# Side-chain edits in a nanobody modelled against a Priestia DUF2247 family protein

The starting design is a 112-residue nanobody (VHH) that sits against a largely helical surface of its target, a DUF2247 family protein from Priestia. No binding was measured; every structure and outcome here is a computed prediction.

Target sequence: MKYSIEVLKQQNIPYSWDTLYVGLEIGVIDYKDLMHYAIEYLEVVPDVEDTNILELAWGFEETNDKRVLIGMLKECNMEEILQEGDKFEGETRKWRYGILESLKKSYRDDVSTLLKAVAEVYADCQYPSEMKSFIYYLPPDDEYCPEKHSDIENTNRLVLNLNSFLEREKNYFKTS

Starting design: EVQLVESGGGLVQAGGSLRLSCVASGITSRLRAMAWYRQPPGNERDWVATIIVNRTRYADSVKGRFTVSRDNAKNTLYLQMNSLEPEDTATYYCWDMYYDIWGQGTLVTVSS

Structure prediction before any mutation:
Amino acid sequence: MKYSIEVLKQQNIPYSWDTLYVGLEIGVIDYKDLMHYAIEYLEVVPDVEDTNILELAWGFEETNDKRVLIGMLKECNMEEILQEGDKFEGETRKWRYGILESLKKSYRDDVSTLLKAVAEVYADCQYPSEMKSFIYYLPPDDEYCPEKHSDIENTNRLVLNLNSFLEREKNYFKTS
Amino acid sequence: EVQLVESGGGLVQAGGSLRLSCVASGITSRLRAMAWYRQPPGNERDWVATIIVNRTRYADSVKGRFTVSRDNAKNTLYLQMNSLEPEDTATYYCWDMYYDIWGQGTLVTVSS
């Protein structure tokens, strides 16, 4: 499923070329978000000479070929091209939080659809262990016993775990 | 709600000039990325000019005759059209590329 930089803006999470690169790598955004960010970037750094930033902003070539888009980003005059490891994980964490908050708002009255969409984010973010407690197809990682509860009770527990996770992430981004 | 309203179109003789305006309302943007397109009668919409922040590009058919500019204080995009030719007859549209919003258009008719 595709999202936008709006999910980050709505949570007041700072983003950069690194954030856009990681969003493309994990498959949560496409060309349109690169164009939007390129326009924003030119507003702040108007005299940039980088041809790829200009071409992204001009929007003359619409492609969602991930390899082409990543190639354009890597050829940008960016000091912020990601290395593997903690930085990639940190940028993924931004997308994970922003997207999950957006899904919770969009599907507050449709918990079945919410939990399916949350499971897609789990896969898109490369199966982070921190999400396991609210993924509907995974067994509990604690003493909870789903066989002894109704489907409604089991669903409500998943939503409670999601909400607890989001509250911890909200606090993380506010103190960082 | 974001709206774009073009004005300044009309009938002009070949060799004349017109200035089109595109007023943006209901947005907080500084007209970050804007374009002019035109649609000649019975034809498809053609690109005319683009302004992104402080950079401009023009279609070859209008280079040297048309100038795009912006007044952020008035939330207004301009298209100055000089040395008009009958082939410039079209409905002219402004486009906010960031919000993907089009104006209603203003008709320019260039008589010989």

Numbering is sequential along each chain rather than following an antibody scheme. Binder CDR1 and CDR3 meet the target helix carrying H36, I39, E40 and E43. CDR2 lies against target L42, the P46–V48 loop and the helical stretch from L54 to W58, while framework W47 contacts target F60. Each mutant is made from, and compared with, the working design, meaning the best so far.

## 1. R32->H, T50->V, I52->T

Under R32->H, T50->V and I52->T, predicted affinity falls sharply. The model cannot place this mutant reliably. Binder R32 had formed a salt bridge with target E43, while binder T50 and I52 rested against target W58. Weaker charge pairing and reduced nonpolar contact may both contribute.

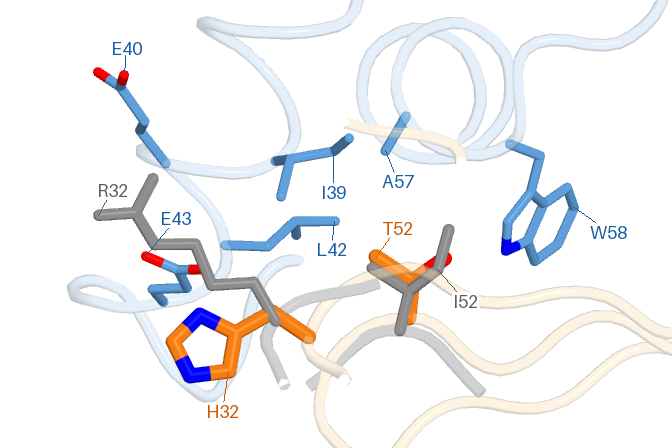
I52->T and R32->H near target I39, E43 and W58, with old side chains gray, new ones orange and target residues blue. Throughout, dashed lines are the polar contacts of just the one model drawn; the text counts only contacts that most of the models share.

## 2. Y98->I

Against the target, Y98->I makes for a worse predicted binder. In CDR3, the tyrosine hydrogen-bonds to target K9, E40 and H36 and lies against H36, I39 and E40. Isoleucine keeps only contact with H36, probably because it lacks the ring's reach and the hydroxyl.

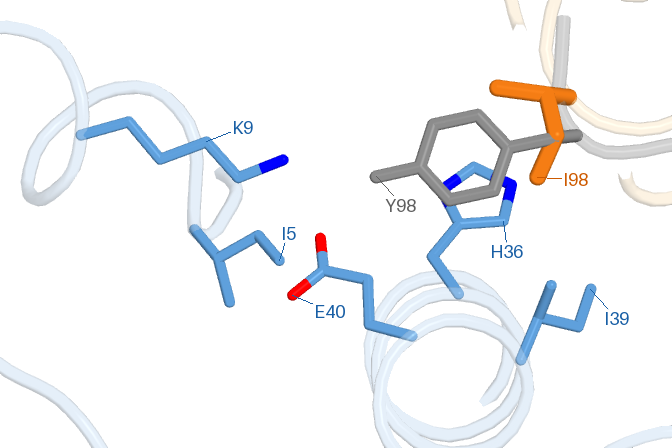
Y98->I near target K9, H36, I39 and E40.

## 3. R30->T, R57->A, Y98->E

The mutant with R30->T, R57->A and Y98->E is predicted to bind less well than the working design. Removing the arginines costs salt bridges to target E43 and E55. Binder E98 still hydrogen-bonds to target H36 but loses K9 and E40. The added negative charge plausibly suits this acidic surface poorly.

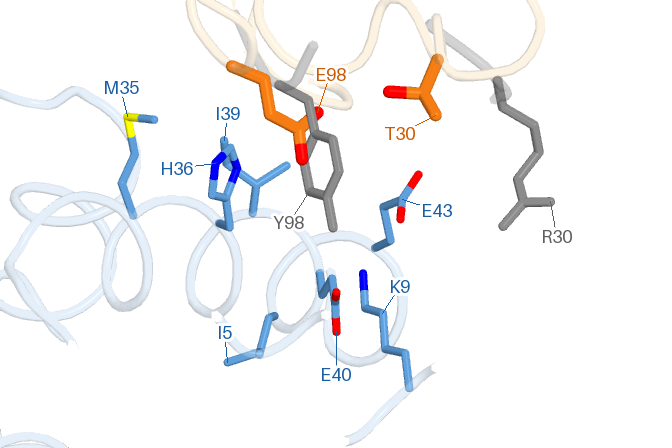
Y98->E and R30->T near target K9, H36, E40 and E43.

## 4. R55->E

With R55->E, the binder is predicted to bind far less tightly. The CDR2 arginine hydrogen-bonded to the backbone of target P46 and V48, and the mutant has no dependable placement. A carboxylate cannot donate hydrogen bonds to backbone carbonyls and may be repelled by target D47.

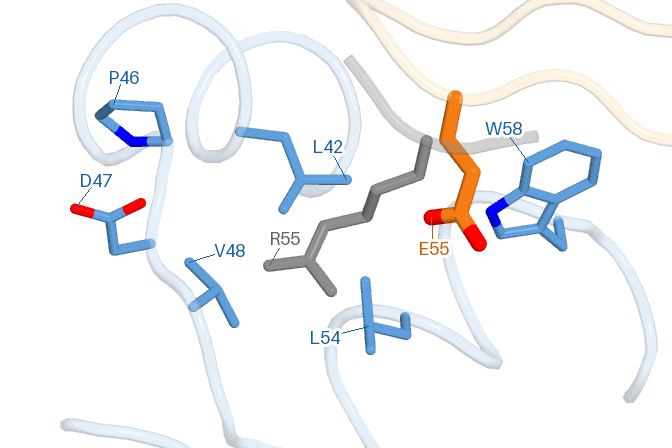
R55->E near target P46, D47, V48 and L54.

## 5. R32->N, T50->L, Y98->D

In the presence of R32->N, T50->L and Y98->D, predicted binding is diminished. Binder N32 touches target E43 without a salt bridge, and D98 trades the tyrosine's hydrogen bonds for a like charge near E43. Binder L50 adds contact with target F60, which apparently does not compensate.

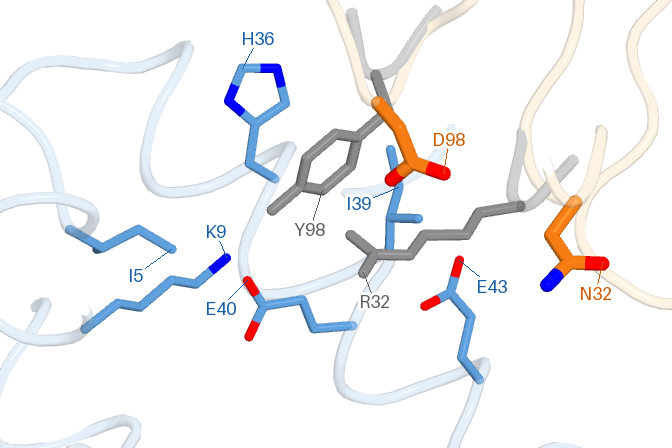
Y98->D and R32->N near target K9, E40 and E43.

## 6. A33->T

Under A33->T, modelled affinity drops steeply. This CDR1 position still touches target I39, but binder R32, V53 and Y98 lose contact with target I39, L42 and H36, respectively. The larger, branched side chain seems to displace the surrounding interface.

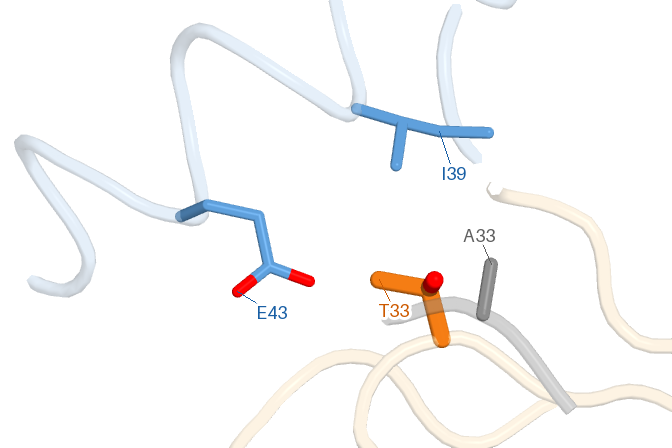
A33->T near target I39 and E43.

## 7. A33->L

A33->L makes for a much worse predicted binder. The model finds no trustworthy arrangement of the complex. Leucine is nonpolar like its would-be partner, target I39, so this result and the threonine one together suggest a shortage of room.

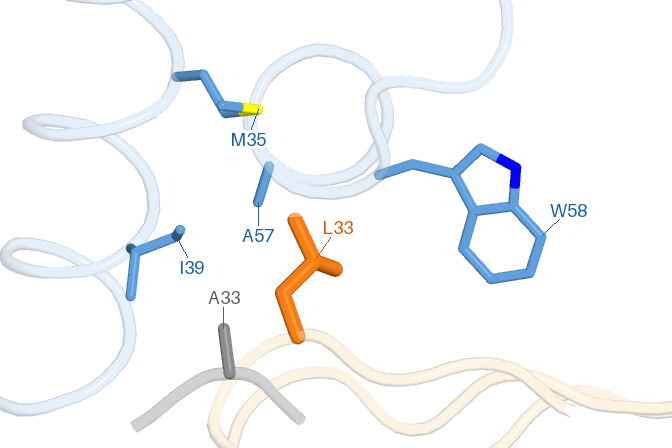
A33->L near target M35, I39 and W58.

## 8. T50->I

The T50->I mutant is predicted to bind about as well as the working design. This CDR2 position exchanges contact with target W58 for contact with F60, apparently an even trade between aromatic neighbours. Threonine is retained.

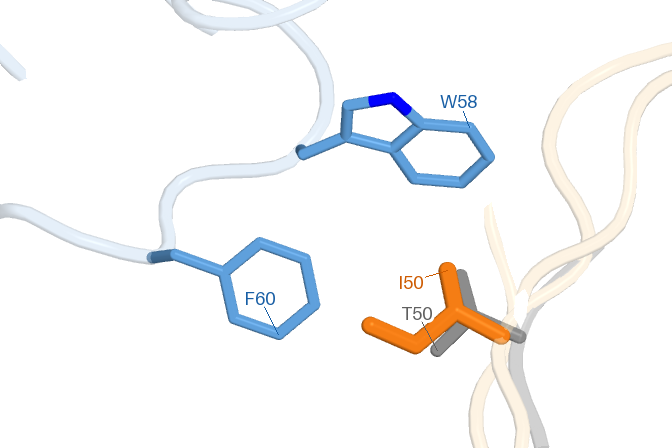
T50->I near target W58 and F60.

## 9. M97->Q

With M97->Q, the binder is expected to bind more tightly. The CDR3 methionine only grazed target M35, A57 and W58. Glutamine settles against M35 and hydrogen-bonds to the A57 backbone, suggesting that its amide anchors a previously loose position. This mutant becomes the working design.

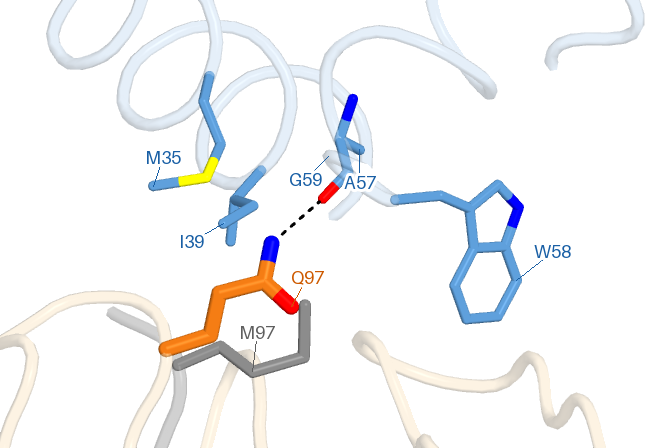
M97->Q near target M35, A57 and W58.

## 10. R55->Y

In the presence of R55->Y, predicted binding is essentially unaffected. Tyrosine keeps the hydrogen bond to the target V48 backbone and the contact with L54, loses P46 and W58, and gains L42. Binder I52 also reaches target I39. These changes seem to balance, and arginine stays.

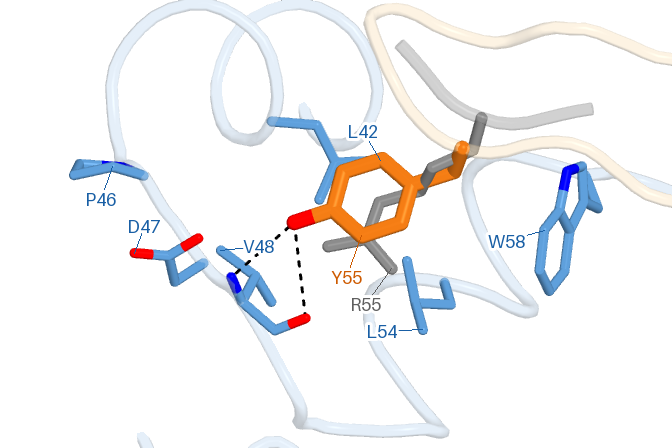
R55->Y near target L42, P46, V48 and L54.

## 11. R30->Y, V53->L, Y98->R

Under R30->Y, V53->L and Y98->R, computed affinity declines greatly. Binder L53 preserves contact with target L42 and E43, but neither Y30 nor R98 engages the target consistently, and binder Q97 loses its hydrogen bond. A new salt bridge between binder D100 and target K32 appears insufficient to offset this.

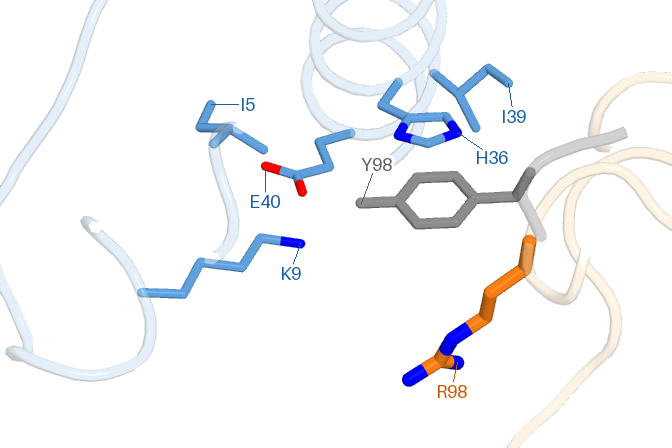
Y98->R near target K9, H36, I39 and E40.

## 12. R30->T, V53->D, Y98->L

Together, R30->T, V53->D and Y98->L make for a far worse predicted binder. Its position on the target is uncertain. The edits remove a salt bridge and the tyrosine hydroxyl, and put an acid where valine touched target L42 and E43. Any of these could be responsible.

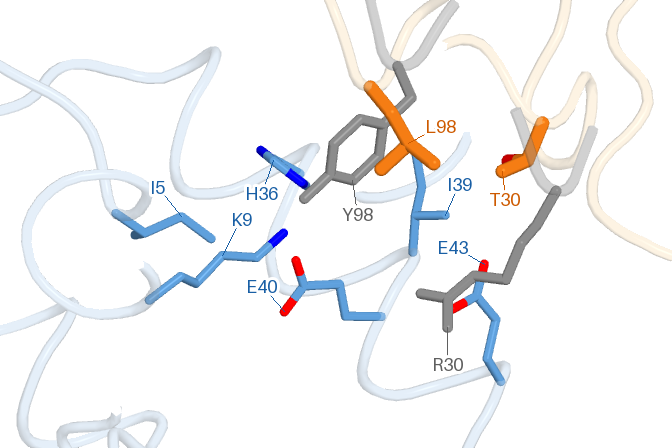
Y98->L and R30->T near target K9, H36, E40 and E43.

## 13. R30->K

The R30->K mutant is predicted to be about as good a binder as the working design. Lysine keeps the positive charge but only brushes target E43, suggesting that this particular CDR1 salt bridge is dispensable. Arginine is kept.

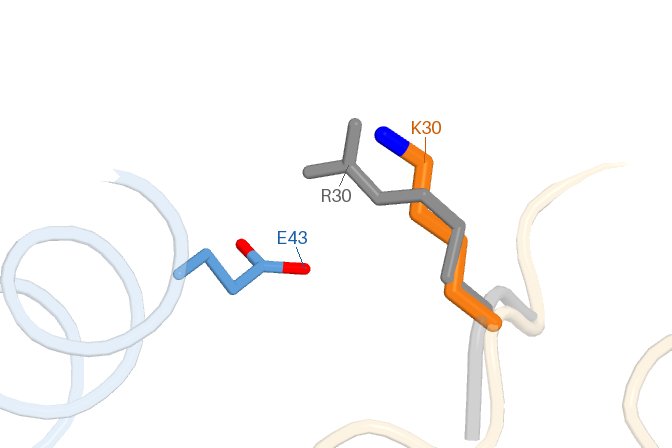
R30->K near target E43.

## 14. I52->W, V53->F, R55->W

With I52->W, V53->F and R55->W, the binder is expected to bind much less tightly. No reliable complex emerges. The original CDR2 side chains already fit against target L42, L54, A57 and W58, so introducing these bulky rings together probably overcrowds the site.

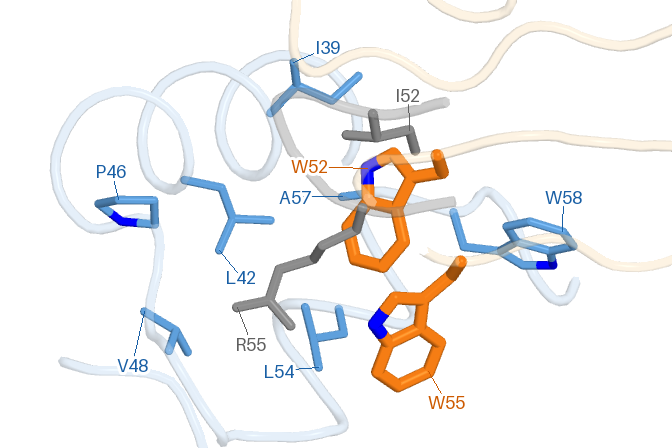
I52->W and R55->W near target L42, L54, A57 and W58.

## 15. R32->M, A33->N, R55->I

In the presence of R32->M, A33->N and R55->I, modelled binding is greatly diminished. The binding geometry is unresolved. Methionine cannot keep salt bridges to target E40 and E43, isoleucine's side chain cannot hydrogen-bond to the target loop, and asparagine enlarges the seemingly cramped binder position 33. Their effects cannot be separated.

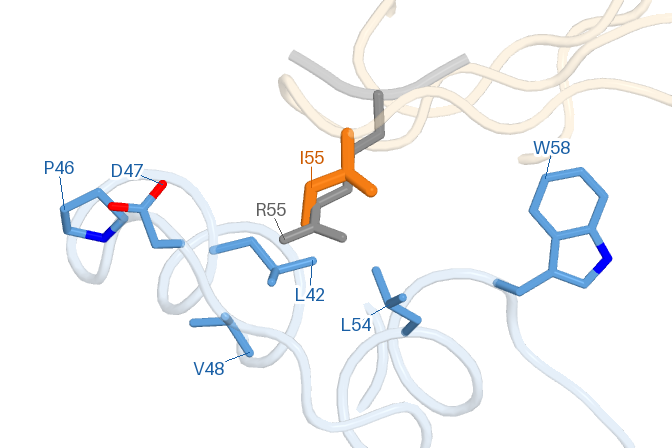
R55->I near target P46, V48, L54 and W58.

## 16. T28->N, R55->Y, Y99->R

Under T28->N, R55->Y and Y99->R, predicted affinity rises. Binder Y55 lies against target L42, L54 and W58 and hydrogen-bonds to the V48 backbone. Binder I52 gains target I39 and L42, while binder R32 and V53 lose some packing. Binder positions 28 and 99 make no persistent target contact before or after, and R55->Y alone was neutral, so the contacts do not clearly explain the gain. All three edits enter the working design.

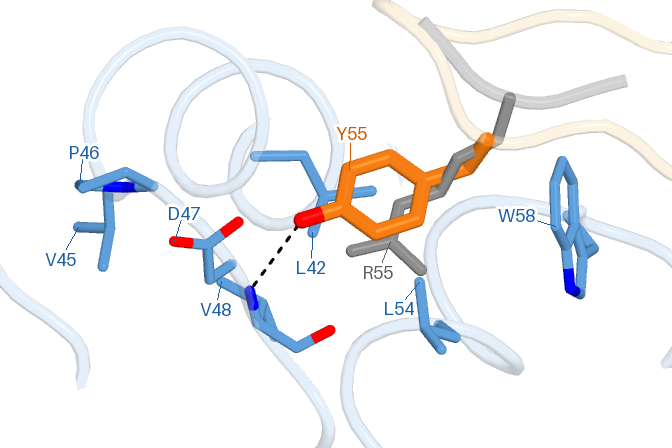
R55->Y near target L42, V48, L54 and W58.

## 17. R32->E, I52->Y, Q97->G

R32->E, I52->Y and Q97->G together make for a much worse predicted binder. The model cannot dock it with confidence. Glutamate reverses the charge facing target E43, tyrosine may crowd the space between target I39, L42, A57 and W58, and glycine removes the amide that reached the A57 backbone. The working design is unchanged.

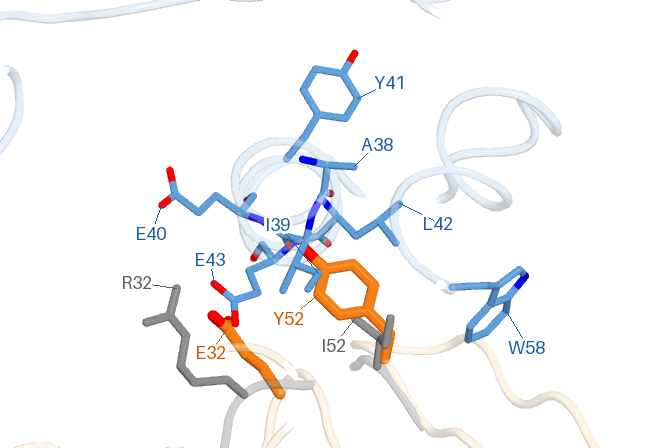
I52->Y and R32->E near target I39, L42, E43 and W58, with the mutant laid onto the earlier design's pose.

## What the predictions favor

The best design overall is mutant 16, which carries T28->N, R55->Y, M97->Q and Y99->R. It is predicted to bind far better than the starting design, with a confidently modelled interface.

Final design: EVQLVESGGGLVQAGGSLRLSCVASGINSRLRAMAWYRQPPGNERDWVATIIVNYTRYADSVKGRFTVSRDNAKNTLYLQMNSLEPEDTATYYCWDQYRDIWGQGTLVTVSS

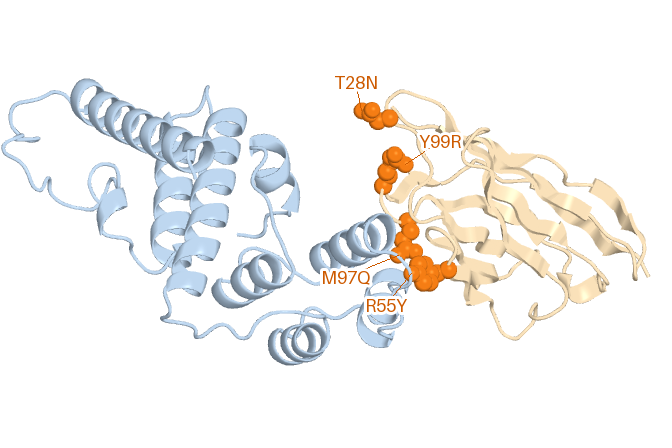
The final complex, with the target pale blue, the binder pale orange and side chains that differ from the start as orange spheres.

The predictions favor a close nonpolar fit around target I39, L42 and W58, bordered by hydrogen bonds and salt bridges. On the binder, they favor alanine at 33, tyrosine at 98 for target K9, H36 and E40, and glutamine at 97 for the target A57 backbone. Binder position 55 suits arginine or tyrosine, both long side chains that hydrogen-bond to the target V48 backbone.

Binder R32 and R57 pair with target E43 and E55, and binder I52 and V53 supply aliphatic contact, although these were only changed in combination. There is some latitude at binder positions 30 (arginine or lysine) and 50 (threonine or isoleucine). The predictions argue against enlarging position 33, replacing Y98, adding acids opposite the target's acidic residues, and filling CDR2 with several large rings at once.